# A nanobody against the blue light sensor protein of the Stenotrophomonas maltophilia group

Target, the blue light sensor protein: MPLHVLVYCSQAIPGLTFDQIDDLAKDAAAHNAIAGVTGVLLTDGKRSLQYLEGPEEGLALAYSRIINATSHLGVIELGRSEGGPRRFPYWSMRW

Starting nanobody, numbered sequentially along the chain: QVQLQESGGGLVQPGGSLRLSCAASGSISPFNRMGWYRQAPGKQRELVAAINLGGNTLYADSVKGRFTISRDNAKNTVYLQMNSLKPEDTAVYYCTAAEPGETELYWGQGTQVTVSS

All structures and binding effects described here are computed predictions, not laboratory measurements.

## 1. Position 101

When Gly101 to His is put into the binder's CDR3 loop, predicted affinity falls. Gly101 only grazes target Gly74, and the His candidate yields no reliable bound pose. Glycine permits tight turns that other residues resist, so the loop may need its flexibility or small size. The starting design remains the parent sequence.

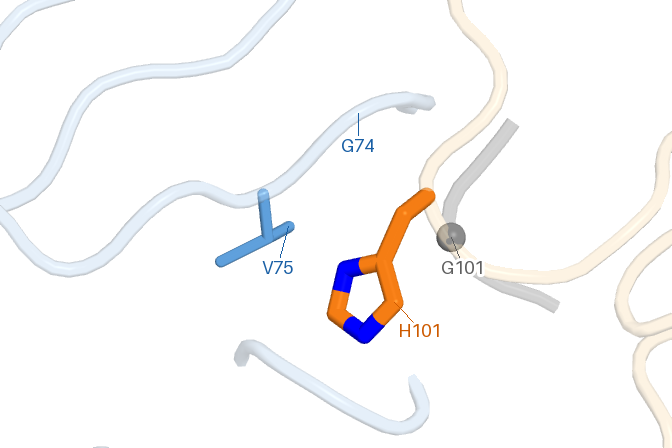
Gly101 to His near target Gly74 and Val75, with the old side chain gray, the new one orange and target residues blue. In every panel, a dashed line is a polar contact in that particular model; some don't hold up in repeat predictions, and the text doesn't count them.

## 2. Positions 51 and 59

By the calculation, Ile51 to Ser with Tyr59 to Phe appears to compromise binding. These CDR2 residues lie at the fringe of the interface, Ile51 brushing target Thr70 and Tyr59 brushing target Gln20. The candidate cannot be placed on the target with confidence. Position 51 usually faces a nanobody's core, so serine might loosen the loop, but the two effects cannot be separated. Neither mutation is kept.

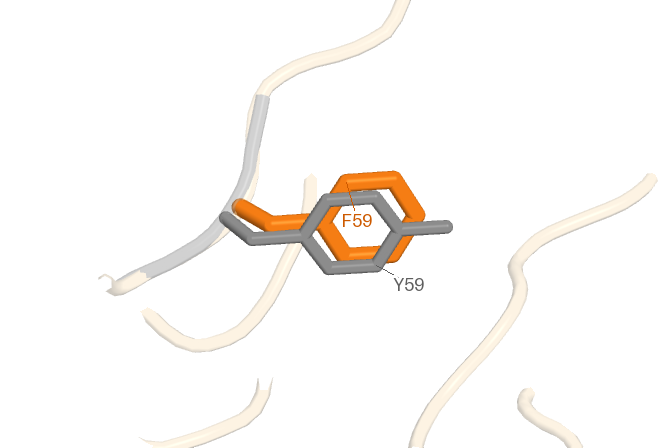
Tyr59 to Phe, with no target residue near enough to draw.

## 3. Position 54

Checked in silico, Gly54 to Asn looks neutral. The CDR2 glycine has no stable contact, whereas asparagine donates or accepts a hydrogen bond with target Asn68. An exposed amide already bonds well to water, which may explain why a new partner brings no clear gain. Gly54 stays.

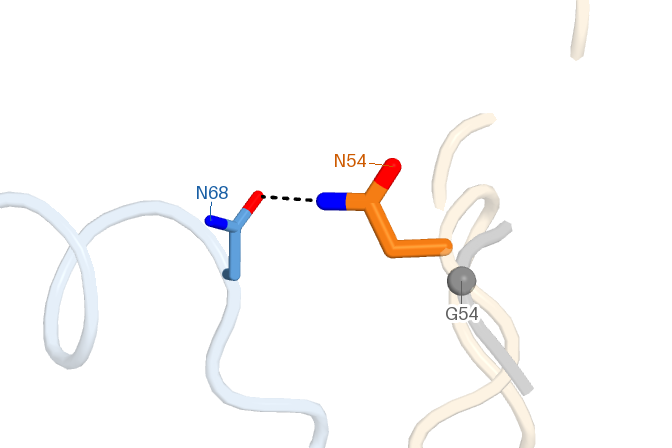
Gly54 to Asn beside target Asn68.

## 4. Position 105

With Leu105 to Trp, the binder is predicted to hold the target more tightly. In CDR3, leucine rests against target Pro14 and Leu73. Tryptophan lies against Ile13 and Pro14, while binder Ala98 picks up the contact with Leu73. A broad aromatic face probably covers this nonpolar patch more fully, and proline rings stack well on aromatics. This candidate becomes the parent sequence.

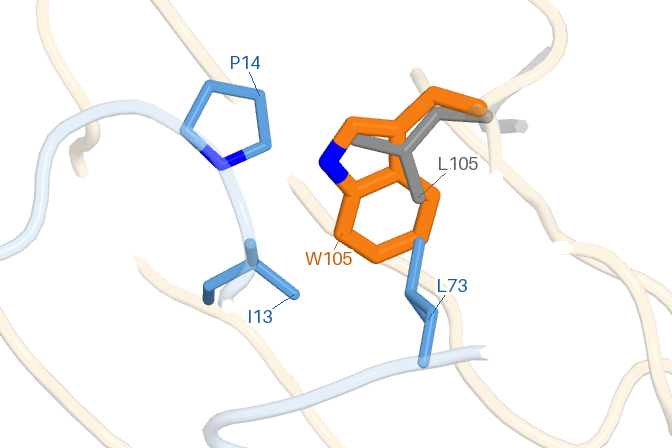
Leu105 to Trp among target Ile13, Pro14 and Leu73.

## 5. Positions 56 and 59

When Asn56 to Tyr and Tyr59 to Leu enter CDR2, computed affinity drops. The backbone at position 56 still hydrogen-bonds to target Thr70, but the backbone bond from position 59 to target Gln20 fades to a faint contact. Binder Arg33 also stops packing against target Thr70, and binder Ala98 leaves target Leu73. These scattered losses suggest a shifted fit, and both mutations are discarded.

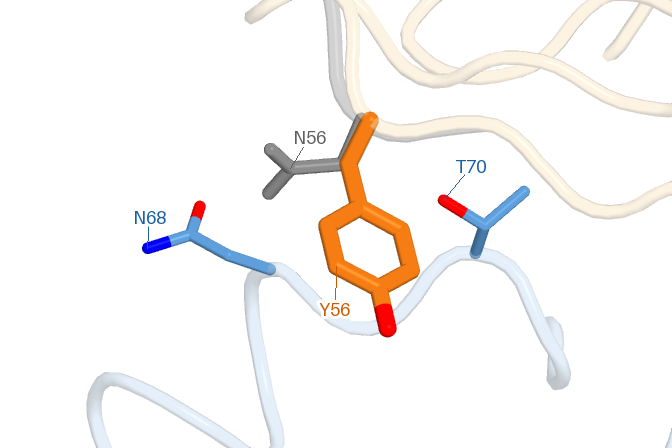
Asn56 to Tyr near target Asn68 and Thr70.

## 6. Positions 33 and 50

In the model, Arg33 to Asn with Ala50 to Pro appears to strengthen binding. Arg33, in CDR1, hydrogen-bonds to the backbone of target Ile67, Ala69 and His72 and leans on Thr70 and Leu73. Asparagine keeps only the Leu73 contact. In CDR2, proline presses against target Ile13 and Thr70, which alanine scarcely reaches.

Nearby, binder Asn56 trades its bond with target Thr70 for one to the backbone of Asn68, and binder Leu58 moves from target Ser71 to Leu16. Closer packing may outweigh the bonds of a flexible arginine that is costly to pull out of water. The credit belongs to the pair, and both mutations pass into the parent sequence.

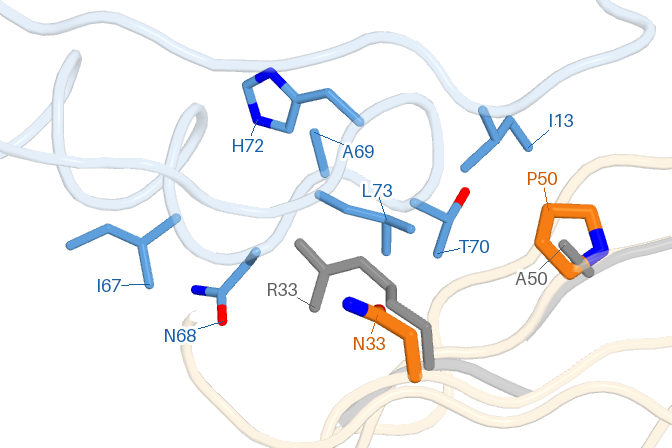
Arg33 to Asn and Ala50 to Pro, facing target Ile13, Leu73 and the stretch from Ile67 to Thr70.

## 7. Positions 101 and 102

Evaluated computationally, Gly101 to His with Glu102 to Val looks like a major setback. Histidine finds no lasting contact. Glu102 joins target Gly74 through a hydrogen bond between their backbones, whereas valine merely skims target Leu73. Binder Leu58 and Ala98 also lose their hold on target Leu16 and Leu73, respectively. Since valine has the same backbone groups, the missing bond suggests a change in loop shape or placement. The parent sequence stands.

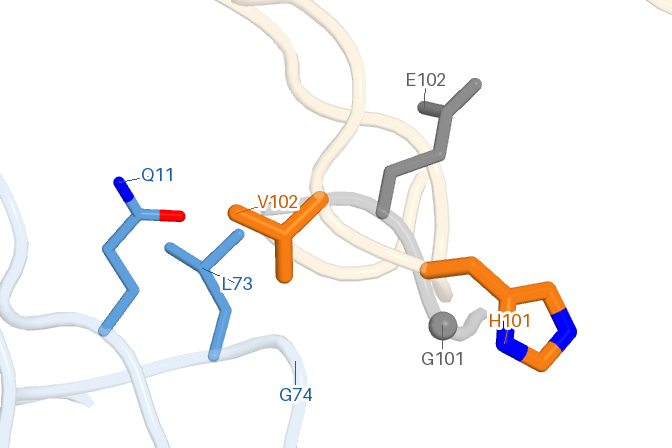
Gly101 to His and Glu102 to Val near target Gln11, Leu73 and Gly74.

## 8. Position 59

With Tyr59 to Gln, the binder is expected to bind less tightly. Tyrosine hardly meets target Gln20 in this parent sequence, while the glutamine's backbone hydrogen-bonds to it. Binder Leu58, however, leaves target Leu16. Every candidate that replaces Tyr59 fares worse, so its side chain may support the binder's own structure. Tyr59 is retained.

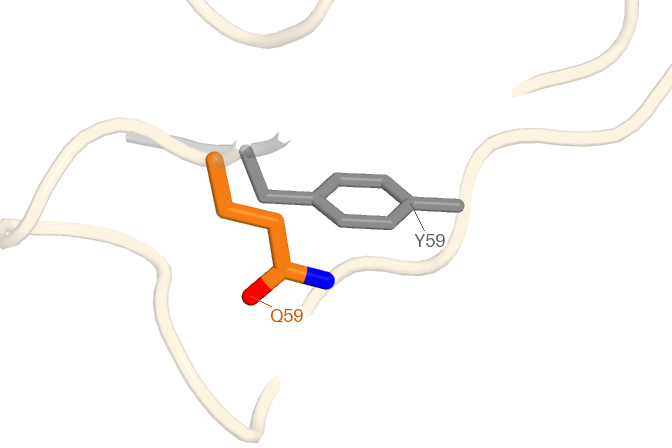
Tyr59 to Gln, with no target residue within drawing range.

## 9. Positions 33 and 50

When Asn33 to Val and Pro50 to Ala are introduced, predicted affinity falls sharply. Valine preserves the contact with target Leu73, but alanine gives up close packing on target Ile13 and Thr70. Binder Asn52, Asn56 and Leu58 form new contacts with Thr70, while binder Leu47, Leu58 and Ala98 release target Gly15, Leu16 and Leu73, respectively. The binder seems to settle toward Thr70 at the expense of the wider surface. Neither mutation is adopted.

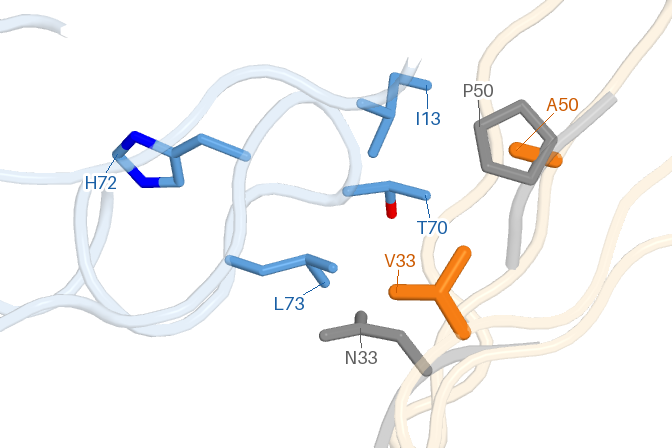
Asn33 to Val and Pro50 to Ala beside target Ile13, Thr70, His72 and Leu73.

## 10. Position 105

By the calculation, Trp105 to Phe appears to leave binding about the same. Tryptophan now touches target Ile13, Pro14 and Leu73, and phenylalanine does likewise. Binder Asn33 gains a hydrogen bond to the backbone of target Thr70, while binder Leu58 loses target Leu16. A single aromatic ring seems sufficient for this patch. With no clear advantage to the change, Trp105 stays.

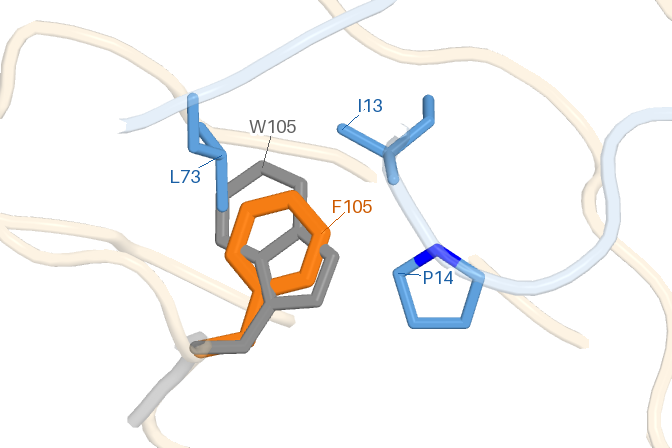
Trp105 to Phe against target Ile13, Pro14 and Leu73.

## 11. Positions 58 and 102

Tested in silico, Leu58 to Ile with Glu102 to Lys looks far less favorable for binding. Isoleucine packs against target Leu24 in place of Leu16, and lysine keeps the backbone bond with target Gly74. Binder Asn33 gains a bond to the backbone of target His72, while binder Asn56 loses its bond to that of Asn68. These exchanges do not explain so large a drop, though altered branching at 58 or reversed charge at 102 could contribute. The pair is dropped.

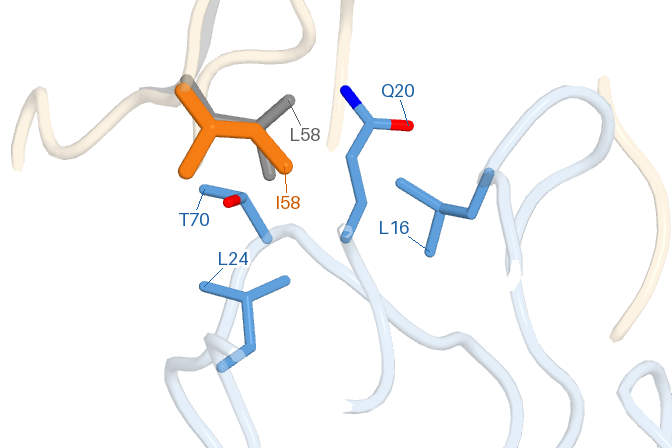
Leu58 to Ile near target Leu16, Gln20, Leu24 and Thr70.

## 12. Positions 50 and 54

With Pro50 to Ala and Gly54 to Asn, the binder is modelled as binding much less tightly. Asn54 again hydrogen-bonds to target Asn68, and alanine again makes only slight contact with target Ile13 and Thr70. Binder Leu58 slides from target Leu16 to Ser71, binder Leu47 leaves target Gly15, and binder Glu102 loses its bond with target Gly74.

Asn54 alone is neutral in an earlier parent sequence, and Ala50 also features in the steep decline of candidate 9, so alanine is the likelier cause. The parent sequence is unchanged.

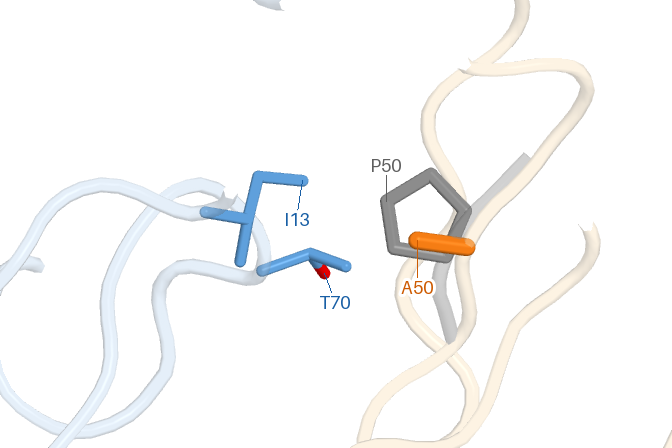
Pro50 to Ala opposite target Ile13 and Thr70.

## 13. Positions 50 and 105

When Pro50 to Val and Trp105 to Tyr go into the binder, computed affinity rises. Tyrosine maintains the aromatic contact with target Ile13, Pro14 and Leu73, while valine touches target Ile13 and Thr70 only lightly. Binder Asn33 gains a bond to the Thr70 backbone, and binder Leu58 leaves target Leu16.

The same exchange accompanies the neutral Phe105, so contacts alone do not account for the gain. Valine also shows that close packing from position 50 is dispensable here, although its extra bulk over alanine may support neighboring binder residues. Both mutations join the parent sequence.

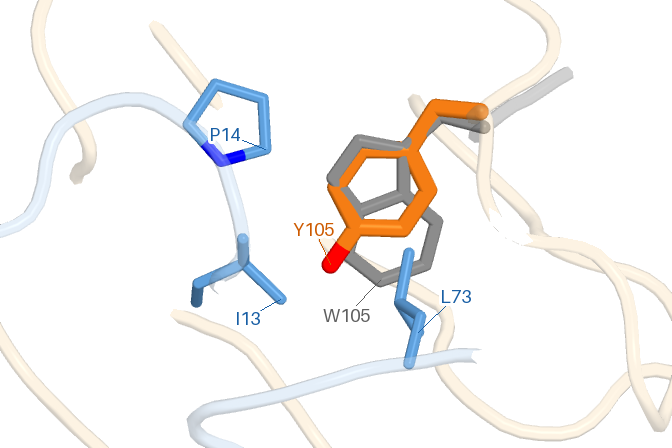
Trp105 to Tyr against target Ile13, Pro14 and Leu73.

## 14. Positions 33 and 105

In the model, Asn33 to Gly with Tyr105 to Leu appears to compromise binding severely. In the parent sequence, Asn33 bonds to the backbone of target Thr70 and touches Leu73, while Tyr105 covers target Ile13, Pro14 and Leu73. The candidate has no dependable pose. Removing the amide and the ring together plausibly weakens both approaches to Leu73, and neither change is carried forward.

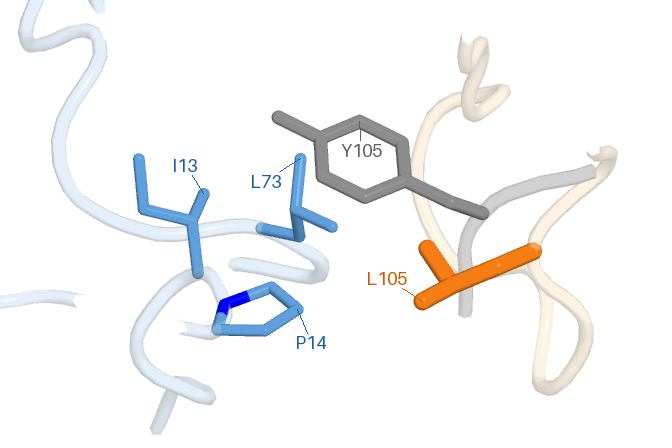
Tyr105 to Leu, overlaid on the parent sequence's pose, with target Ile13, Pro14 and Leu73.

## 15. Positions 52 and 58

Checked computationally, Asn52 to Tyr with Leu58 to Ile looks like a large loss of affinity. Asn52, in CDR2, hydrogen-bonds to the backbone of target Asn68 and packs against Thr70. Leu58 lies loosely near target Ile13, Leu16, Gln20 and Thr70. No convincing pose emerges for the candidate. Tyrosine may be too large for the amide's niche, but Ile58 also appears in the much weaker candidate 11, so either could be responsible. The parent sequence is kept.

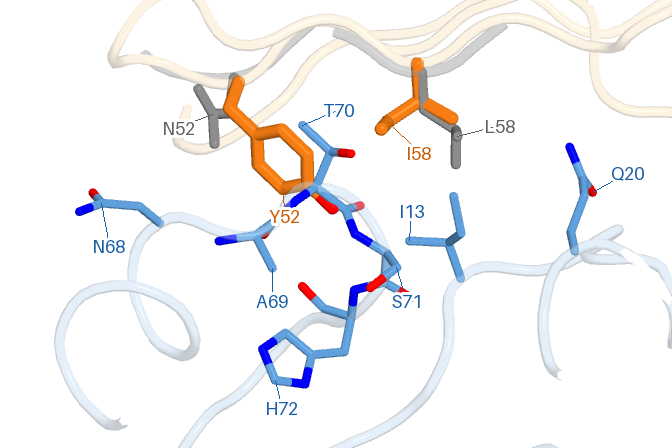
Asn52 to Tyr and Leu58 to Ile, overlaid on the parent sequence's pose, near target Ile13, Gln20 and Asn68 through His72.

## 16. Positions 58 and 103

With Leu58 to Met and Thr103 to Ser, the binder is predicted to bind about as tightly as before. Flexible methionine turns leucine's glancing contacts into packing against target Leu16 and Ser71. In CDR3, serine still touches target Gln11 but lacks threonine's hydrogen bond to it. The gain and loss may cancel, or both may be small. Neither mutation is retained.

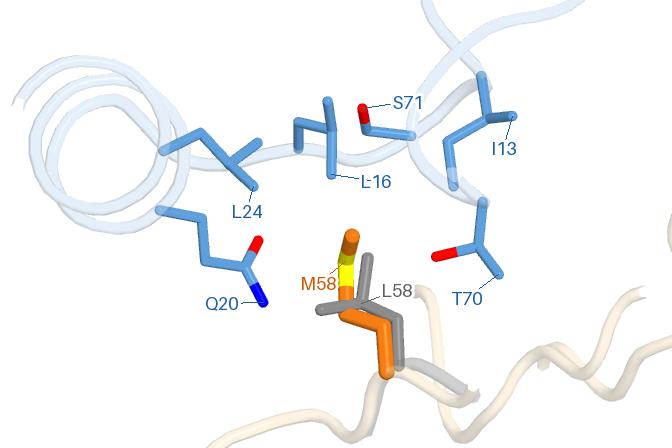
Leu58 to Met among target Ile13, Leu16, Gln20, Leu24, Thr70 and Ser71.

## What the predictions favor

The best design is candidate 13, which differs from the start by Arg33 to Asn, Ala50 to Val and Leu105 to Tyr. It is predicted to bind far better than the starting nanobody, with moderate confidence in the modelled interface.

Final sequence: QVQLQESGGGLVQPGGSLRLSCAASGSISPFNNMGWYRQAPGKQRELVAVINLGGNTLYADSVKGRFTISRDNAKNTVYLQMNSLKPEDTAVYYCTAAEPGETEYYWGQGTQVTVSS

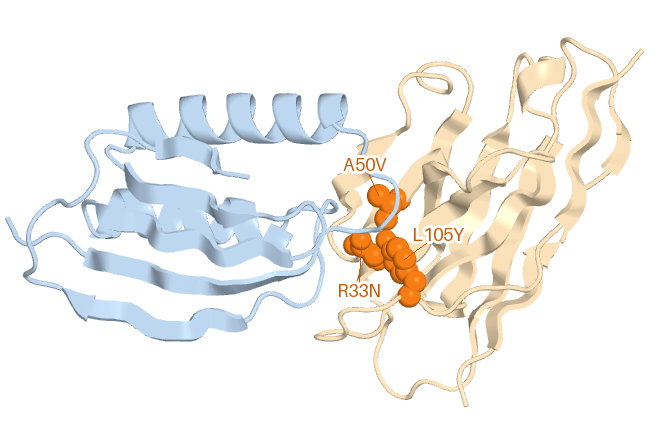
The final complex, with the target pale blue, the binder pale orange and the side chains that differ from the start as orange spheres.

The predictions favor an aromatic residue at binder position 105, covering the target's nonpolar Ile13, Pro14 and Leu73. Binder Ala98 adds packing on Leu73. From the framework, Leu47 lies against target Ile13 and Gly15, and Tyr37 both packs on Pro14 and bonds to its backbone.

Along the target's stretch from Asn68 to Leu73, they favor compact polar side chains that reach the backbone. Binder Asn33 bonds to Thr70, and binder Asn52 and Asn56 bond to Asn68. Binder Thr103 adds a hydrogen bond to target Gln11, though a candidate without it fares about as well. Position 50 does best with proline or valine, each tested only alongside another mutation.

The predictions disfavor histidine at 101 and glutamine at 59. With less certainty, because the mutations come in pairs, they also argue against returning to alanine at 50, placing isoleucine at 58, or replacing Asn33, Asn52 or Glu102. An added hydrogen bond does not by itself ensure better predicted binding, so each mutation is best judged by the fit of the whole interface.